User: One tyrosine stands out on the HEPN domain-containing protein I want to bind: it lies on a helix, its ring is open to a partner, and acidic side chains surround it. I have a 92-residue minibinder to start from.
Target sequence: MYIECKKRRNNNVKEIIDFINKGKKFLNTAQHSLEIEDYDTCVSRSYYAMFFLVEAVLLTKRLSASSHKGVISLFGEYFIKPGIFEKDMGKALNYAYDERLVGDYGVGFLISKDEAEDILETARYFVNKLENYLMNWMKENNNF
Starting binder sequence: DEPSLSELLVRMALFYMERFLAFLRALAAQAEGDEELREEYEDAAEVTEEELEEFERAVSEGDTERADRVFDEFMREVAEFRRELRRRRRRQ

Structure prediction before any mutation:
Amino acid sequence: MYIECKKRRNNNVKEIIDFINKGKKFLNTAQHSLEIEDYDTCVSRSYYAMFFLVEAVLLTKRLSASSHKGVISLFGEYFIKPGIFEKDMGKALNYAYDERLVGDYGVGFLISKDEAEDILETARYFVNKLENYLMNWMKENNNF
Amino acid sequence: DEPSLSELLVRMALFYMERFLAFLRALAAQAEGDEELREEYEDAAEVTEEELEEFERAVSEGDTERADRVFDEFMREVAEFRRELRRRRRRQ
Repeated sequence: MYIECKKRRNNNVKEIIDFINKGKKFLNTAQHSLEIEDYDTCVSRSYYAMFFLVEAVLLTKRLSASSHKGVISLFGEYFIKPGIFEKDMGKALNYAYDERLVGDYGVGFLISKDEAEDILETARYFVNKLENYLMNWMKENNNF
Repeated sequence: DEPSLSELLVRMALFYMERFLAFLRALAAQAEGDEELREEYEDAAEVTEEELEEFERAVSEGDTERADRVFDEFMREVAEFRRELRRRRRRQ
């Protein structure tokens, strides 16, 4: 006799909540960094806030990856291409990832206040959209 | 009034392309004693300037698909340039 386990929808909820909280904390840190004119840190924290929310969203499908590019790729494949999130959100994640790497150019490639502000605003929009998706997903799985 | 995500992406793309163009021109100026390297950076700057102009045209015409294609190609070239710059700095 083969006993088929029921679909497990709630096994990642604690991790999902932890990622949401971490992402929101990083948005607060990014805002503080902006206020003290630390634009590199503002951009880095903004990216990580987005990244943590993506990791949370991937857990709804039991997906994970060990690299930043792997996480971004899975998000593109399973959430952007199917139209769950708009294409511009995939572009925003890739843009923020690339801006995090700007340090490879050295001191001659500085991030301005206006650029840091735009990236942080983008990160706030992104985190809000993914959090709303996650809250709805958790509601739908609360009694099942 | 808050800008849309699409408006933010256009602004950020323009900032990046303009910043990269300025960076390439600075590298060309620093390479005055190495004519092959200076020419390489000047050629990259010309390509970047043409891409920036095409991106601006596509945005002004509302052609988001063409704007996306131009920016995607630009970013591929940036990634290749970044790898080459690392190789050169390791050899110095």
What does that tyrosine meet in the starting design?

Model: It is the target's Y95, and the binder's M12, Y16 and F71 all rest against it. M12 and Y16 are on the binder's helix 1, F71 on its helix 3. Further along, the target's Y105 and F109 take more of the binder's nonpolar and aromatic side chains. Around them the target is acidic, with E99, D104, E115 and D118 facing binder arginines, while its K91 pairs with the binder's D68. All of this is computed: a structure prediction model supplies both the structures and the outcomes we will discuss, and no assay has tested them.

User: Take L8M/R86N first. On helix 1, L8 packs against the target's D118, E121 and T122. On helix 3, R86 forms a salt bridge with the target's D104. Does the double mutation make this a weaker binder?

Model: Yes, much weaker, by prediction. The model no longer places either new side chain with confidence, so there are no new contacts to read. One likely factor is that asparagine has no charge to offer D104, but L8M came along with it and the two can't be separated. The starting design remains the running best.

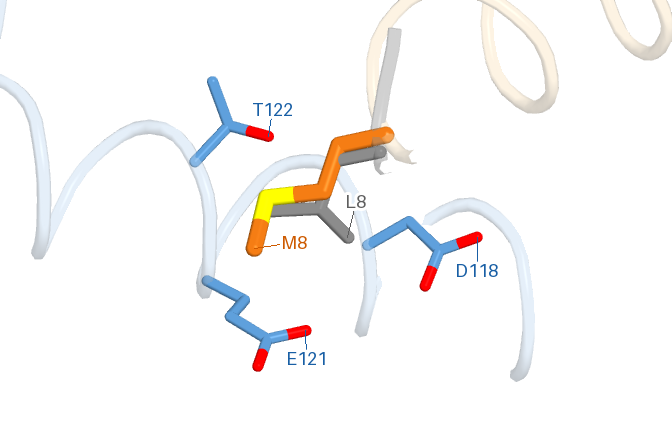
Close-up of L8M, with the old side chain in gray, the new one in orange and the target's D118, E121 and T122 in blue. The close-ups each come from a single predicted structure, whose polar contacts are dashed; some don't hold up in repeat predictions, and the text doesn't count them.

User: Next is M12W/M75R on the starting design. M12 touches the target's Y95, D118, I119 and T122, and its backbone hydrogen-bonds to Y95. M75, on helix 3, lies against the target's D98. Describe the predicted binding consequence.

Model: Improvement. W12 now packs on the target's Y95, A96, E99, I119 and T122 and hydrogen-bonds to E99, while R75 forms a salt bridge with D98. There is a cost, as the binder's Y16 loses its contacts with Y95 and Y105. An arginine probably suits an acidic neighbor better than methionine does, though the gain belongs to the pair. This design becomes the running best.

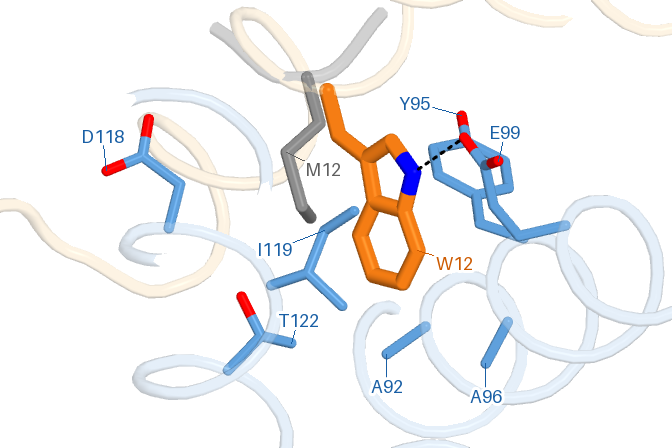
Close-up of M12W with the target's A92, Y95, A96, E99, D118, I119 and T122.

User: On that design, consider A13V/F15I. A13 only grazes the target's Y95, and F15 packs on the target's E115. Tell me what the change is expected to do to affinity.

Model: It is expected to lower it, and by a lot. Yet V13 now packs on Y95, and I15 still reaches E115. The losses are modest: the binder's L8 lets go of the target's D118, and W12 lets go of A96 and T122. These contacts don't account for so large a drop, so I would leave the cause open. The running best is unchanged.

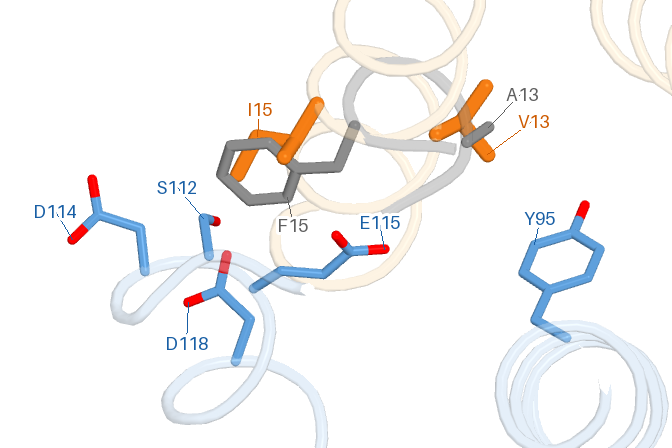
Close-up of F15I and A13V with the target's Y95, S112, D114, E115 and D118.

User: Then R11Y/Q30M. R11 holds a salt bridge with the target's D118, and Q30, also on helix 1, has no lasting contact with the target. Is the result a weaker binder?

Model: Yes, far weaker in the model's estimate, and neither new residue has a trustworthy position. Tyrosine carries no positive charge, so the pairing with D118 is probably lost. Q30M could also contribute in some way the contacts don't show. We stay with the M12W/M75R design.

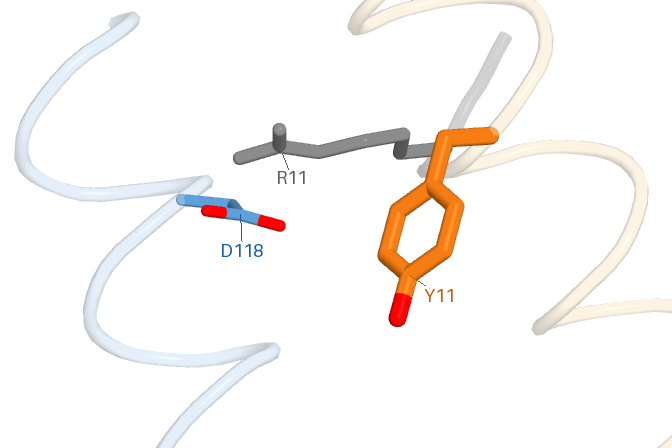
Close-up of R11Y with the target's D118.

User: What about E2K/L85F? E2 is in the loop before helix 1, close to the target's E121, which has the same charge. L85, on helix 3, has no steady contact with the target in this design. A verdict on the predicted effect?

Model: Improvement. F85 now packs on the target's Y105, and the binder's F81 joins it there. K2 makes only slight contact with E121, but it does remove a negative charge from beside another. An aromatic ring near Y105 is a plausible source of the gain, though the trial doesn't separate it from E2K. This design is carried forward.

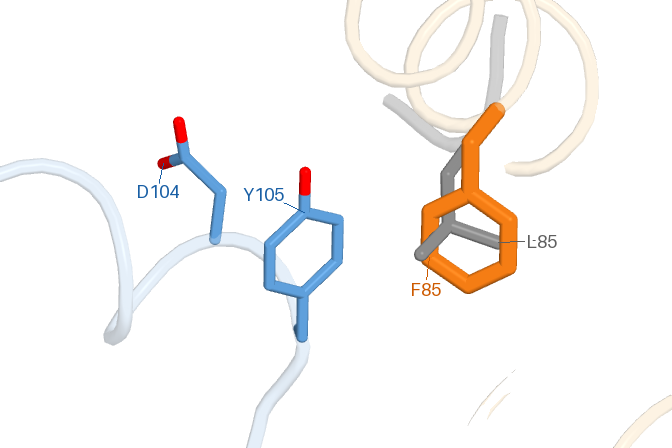
Close-up of L85F with the target's D104 and Y105.

User: Now L9W/R82K. L9 packs on the target's D88, K91, A92 and Y95 from helix 1. R82, on helix 3, packs on the target's L101 and forms a salt bridge with D104. What does this do to modelled affinity?

Model: It lowers it sharply. The prediction gives no dependable position for W9 or K82. Lysine keeps the positive charge, so the much larger tryptophan may be the greater problem, but that is a guess about two changes made together. The running best stands.

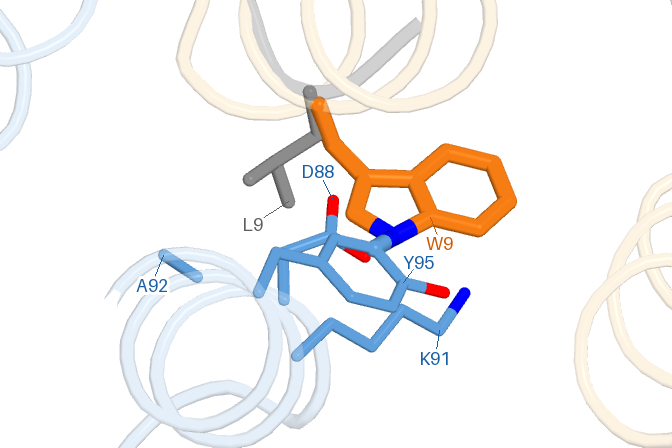
Close-up of L9W with the target's D88, K91, A92 and Y95.

User: L5V/R19H is next. L5 packs on the target's D88, M89 and Y125. R19 forms salt bridges with the target's E99 and E115 and also packs on F109 and I111. Does the pair make a weaker binder?

Model: Yes, a much weaker one is predicted, with both replacements left in uncertain positions. Histidine is shorter than arginine and mostly uncharged at neutral pH, so it is a poor substitute between two acids. L5V, which trims a nonpolar side chain, may share the blame. Nothing is carried forward.

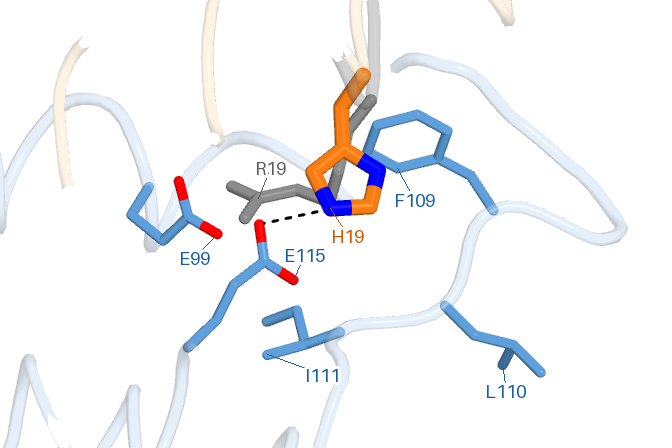
Close-up of R19H with the target's E99, F109, L110, I111 and E115.

User: Try L9F/R11K. L9 still covers the target's D88, K91, A92 and Y95, and R11 still pairs with D118. Describe the expected consequence.

Model: Decline, and a steep one. Neither F9 nor K11 settles into a reliable position. K11 keeps its positive charge, so loss of charge can't be the explanation; phenylalanine's extra size at position 9 might be, but the pairing leaves that unproven. The running best holds.

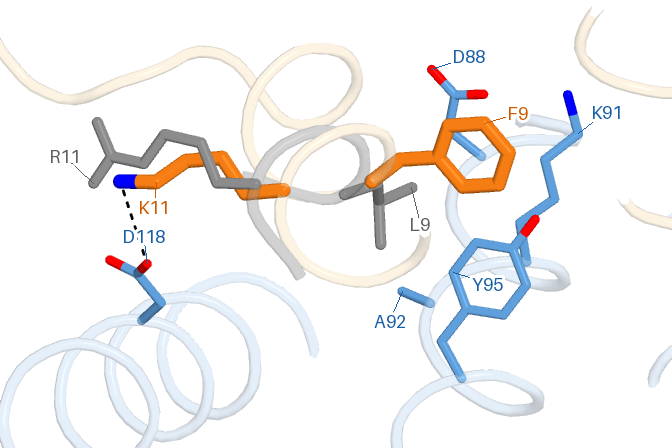
Close-up of L9F and R11K with the target's D88, K91, A92, Y95 and D118.

User: Suppose position 9 becomes smaller and polar instead: L9N/F15K. L9 has the same four target neighbors, and F15 packs on the target's D114 and E115. What happens to predicted affinity?

Model: It drops a long way, although this time the contacts can be read. N9 hydrogen-bonds to the target's D88, both side chain and backbone, and still packs on A92 and Y95, but it loses K91. K15 keeps E115 and loses D114. Nearby, the binder's R19 gives up I111. The new hydrogen bonds perhaps don't repay the nonpolar packing that leucine supplied. The design is set aside.

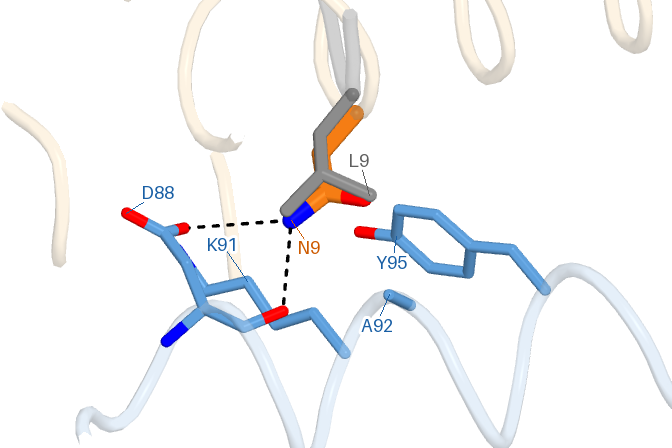
Close-up of L9N with the target's D88, K91, A92 and Y95.

User: Back to position 12, with W12I/F20M. W12 packs on the target's Y95, A96, E99, I119 and T122 and hydrogen-bonds to E99. F20 packs on the target's F109. Is this a weaker binder?

Model: No, a stronger one, according to the prediction. I12 packs on the target's Y95, D118 and I119, and M20 keeps F109. The design does better with fewer contacts at position 12, which the contact list doesn't explain; perhaps a compact nonpolar side chain is enough there. This becomes the running best.

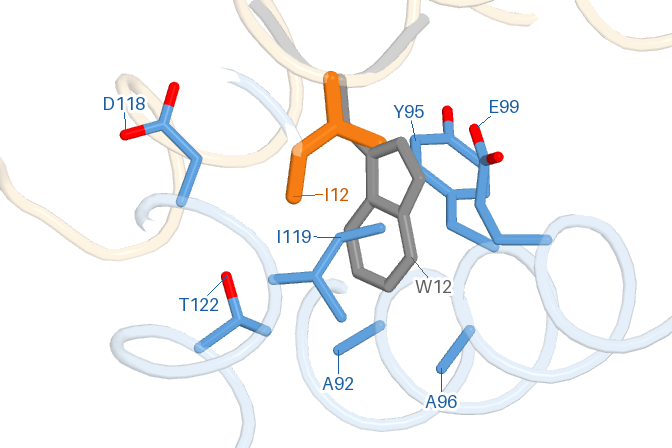
Close-up of W12I with the target's A92, Y95, A96, E99, D118, I119 and T122.

User: Now L5F/M17I on the new design. L5 touches the target's D88, M89 and Y125, and M17 has no steady contact with the target. A verdict on the modelled effect?

Model: Decline, though not one of the severe ones. F5 actually touches more of the target, adding A92 and T122 to the three residues L5 had, and the binder's S6 gains a hydrogen bond to D88. I17 still has no steady contact. More contact doesn't bring a better prediction here, and the contacts don't say why. The running best stays.

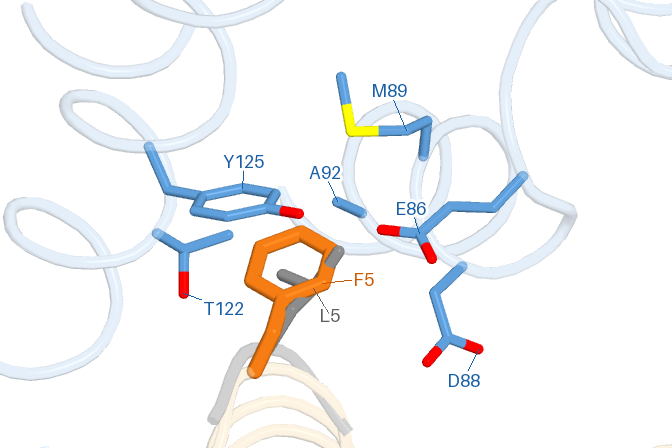
Close-up of L5F with the target's E86, D88, M89, A92, T122 and Y125.

User: Consider I12T/A13P. I12 packs on the target's Y95, D118 and I119, while A13 just brushes Y95. What is this predicted to do to affinity?

Model: It lowers it greatly. T12 keeps only Y95, and P13 packs on Y95 as well. Farther off, the binder's L5 loses M89 and R82 loses L101. Proline fits poorly inside a helix, which may disturb helix 1, but threonine's smaller nonpolar surface could matter too. The previous design is kept.

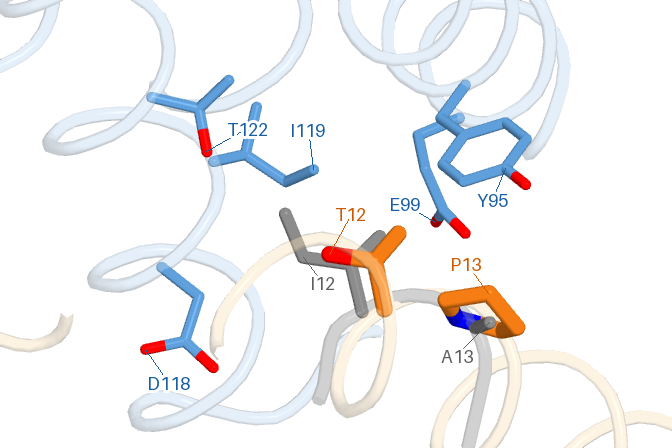
Close-up of I12T and A13P with the target's Y95, E99, D118, I119 and T122.

User: How about two tyrosines, L9Y/F15Y? L9 packs on the target's D88, K91, A92 and Y95, and F15 on D114 and E115. Does this weaken the binder?

Model: Yes, heavily, in the model's view, and it can't place either tyrosine with confidence. Y15 differs from phenylalanine by one hydroxyl, whereas Y9 is both larger and more polar than leucine. That makes position 9 the likelier trouble, without proving it. No change to the running best.

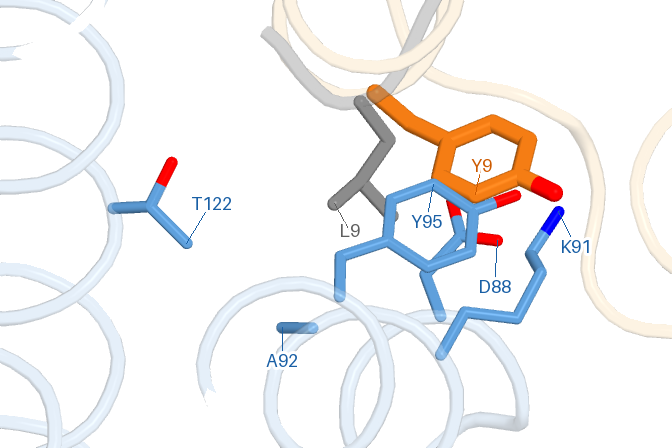
L9Y laid onto the earlier design's pose, with the target's D88, K91, A92, Y95 and T122.

User: Next, L5K/F71S. L5 packs on the target's D88, M89 and Y125 from helix 1, and F71 packs on Y95 from helix 3. The predicted consequence?

Model: Decline, again a large one, with no reliable position for K5 or S71. Both mutations swap a nonpolar side chain for a polar one, so lost nonpolar packing is a reasonable inference. How much each contributes is unknown. The running best remains.

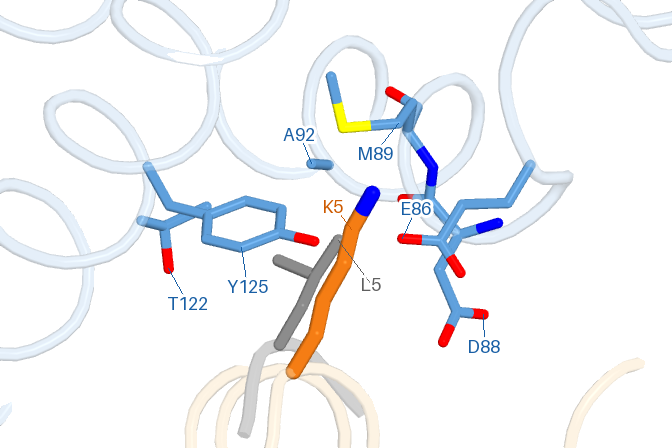
L5K laid onto the earlier design's pose, with the target's E86, D88, M89, A92, T122 and Y125.

User: What would K2Y/R19M do to expected affinity? K2 has only slight contact with the target's E121. R19 has its salt bridges with E99 and E115 and its packing on F109 and I111.

Model: Lower it by a wide margin. Y2 touches E121 as lightly as K2 did. M19 still packs on F109 but loses both salt bridges and I111. Methionine has no charge to answer the two acids, which probably matters more than the small change in contact at position 2. The design is not adopted.

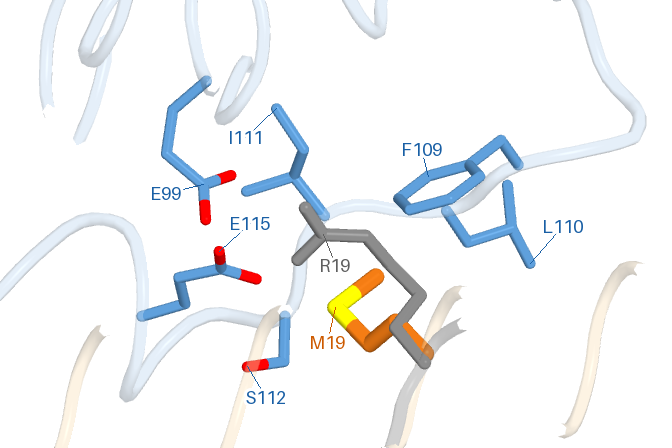
Close-up of R19M with the target's E99, F109, L110, I111, S112 and E115.

User: Then M20D/D68G. M20 packs on the target's F109, and D68 forms a salt bridge with the target's K91. Is the binder weaker?

Model: Yes, weaker by prediction, though the fall is smaller than most. D20 has no steady contact with the target, and G68 barely meets K91. The binder's Y16 also loses F109, F23 loses G108 and F81 loses Y105. A charged aspartate is a poor partner for F109's ring, and glycine has no side chain to pair with K91; either could contribute. The running best is kept.

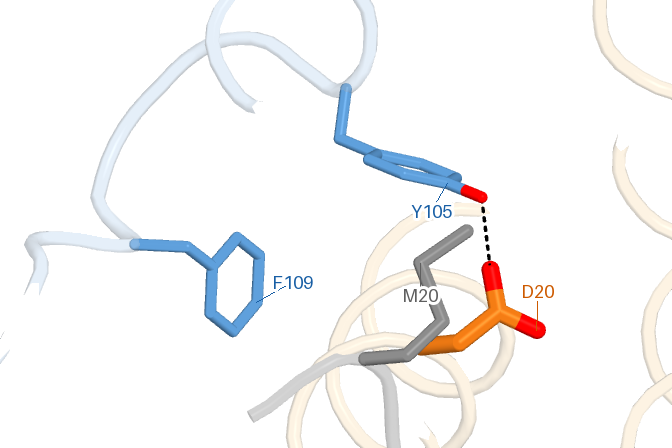
Close-up of M20D with the target's Y105 and F109.

User: And L9F/F71K? L9 packs on the target's D88, K91, A92 and Y95, and F71 packs on Y95 as well. A verdict on the predicted effect?

Model: Decline, and a large one. The model is unsure where F9 and K71 belong. Lysine gives up the aromatic ring that faced Y95, and phenylalanine is bulkier than leucine, so either change could be at fault. The running best is not replaced.

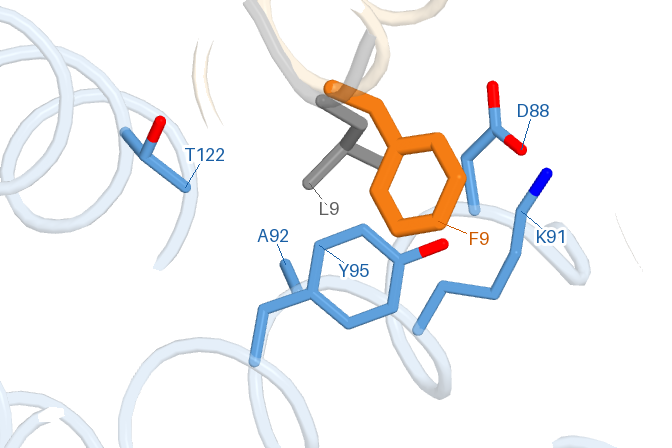
L9F laid onto the earlier design's pose, with the target's D88, K91, A92, Y95 and T122.

User: So which design comes out on top, and how does it compare with the start?

Model: The one that gained W12I/F20M. Relative to the start it carries E2K, M12I, F20M, M75R and L85F. It is predicted to be a far better binder than the starting design, with a confidently modelled interface.
Final binder sequence: DKPSLSELLVRIALFYMERMLAFLRALAAQAEGDEELREEYEDAAEVTEEELEEFERAVSEGDTERADRVFDEFRREVAEFRREFRRRRRRQ

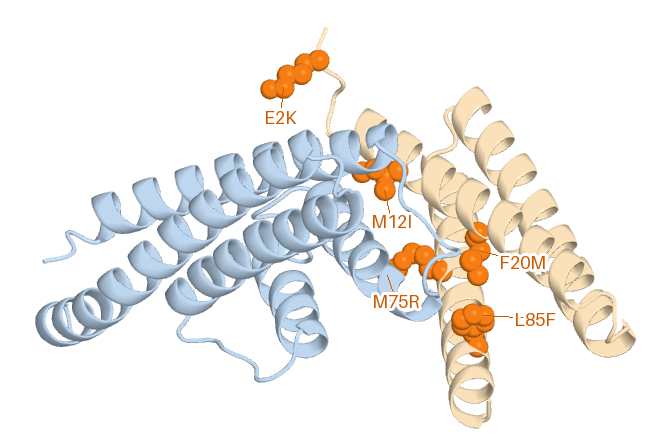
The whole final complex, with the target in pale blue, the binder in pale orange and the side chains that differ from the start as orange spheres.

User: What does this target want from a binder?

Model: The predictions favor a nonpolar face on helix 1, flanked by positive charge. L5 and L9 cover the target's D88, A92 and Y95 region, and leucine is the best choice seen at both. Valine, phenylalanine and lysine at 5 all came with declines, as did tryptophan, phenylalanine, tyrosine and asparagine at 9. Position 12 wants a nonpolar side chain against Y95 and I119: isoleucine is in the best design, and threonine appeared only in a poor one, alongside a proline. Position 20 accepts phenylalanine or methionine against F109, but aspartate there came with a loss.

For the target's acids, keep arginine at 11 for D118, at 19 for E99 and E115, and at 82 for D104. Lysine did not rescue 11 or 82 in the pairs tried. R75, facing D98, arrived with a gain. On helix 3, keep F71 against Y95, and favor F85 beside Y105. D68 suits K91, the basic exception.

Avoid polar replacements in the nonpolar patches, uncharged ones opposite the acids, and proline within helix 1. Don't assume that more contact means better binding, since L5F added contacts and still fared worse. Every trial changed two residues at once, so these are leanings about positions, not proof about single mutations.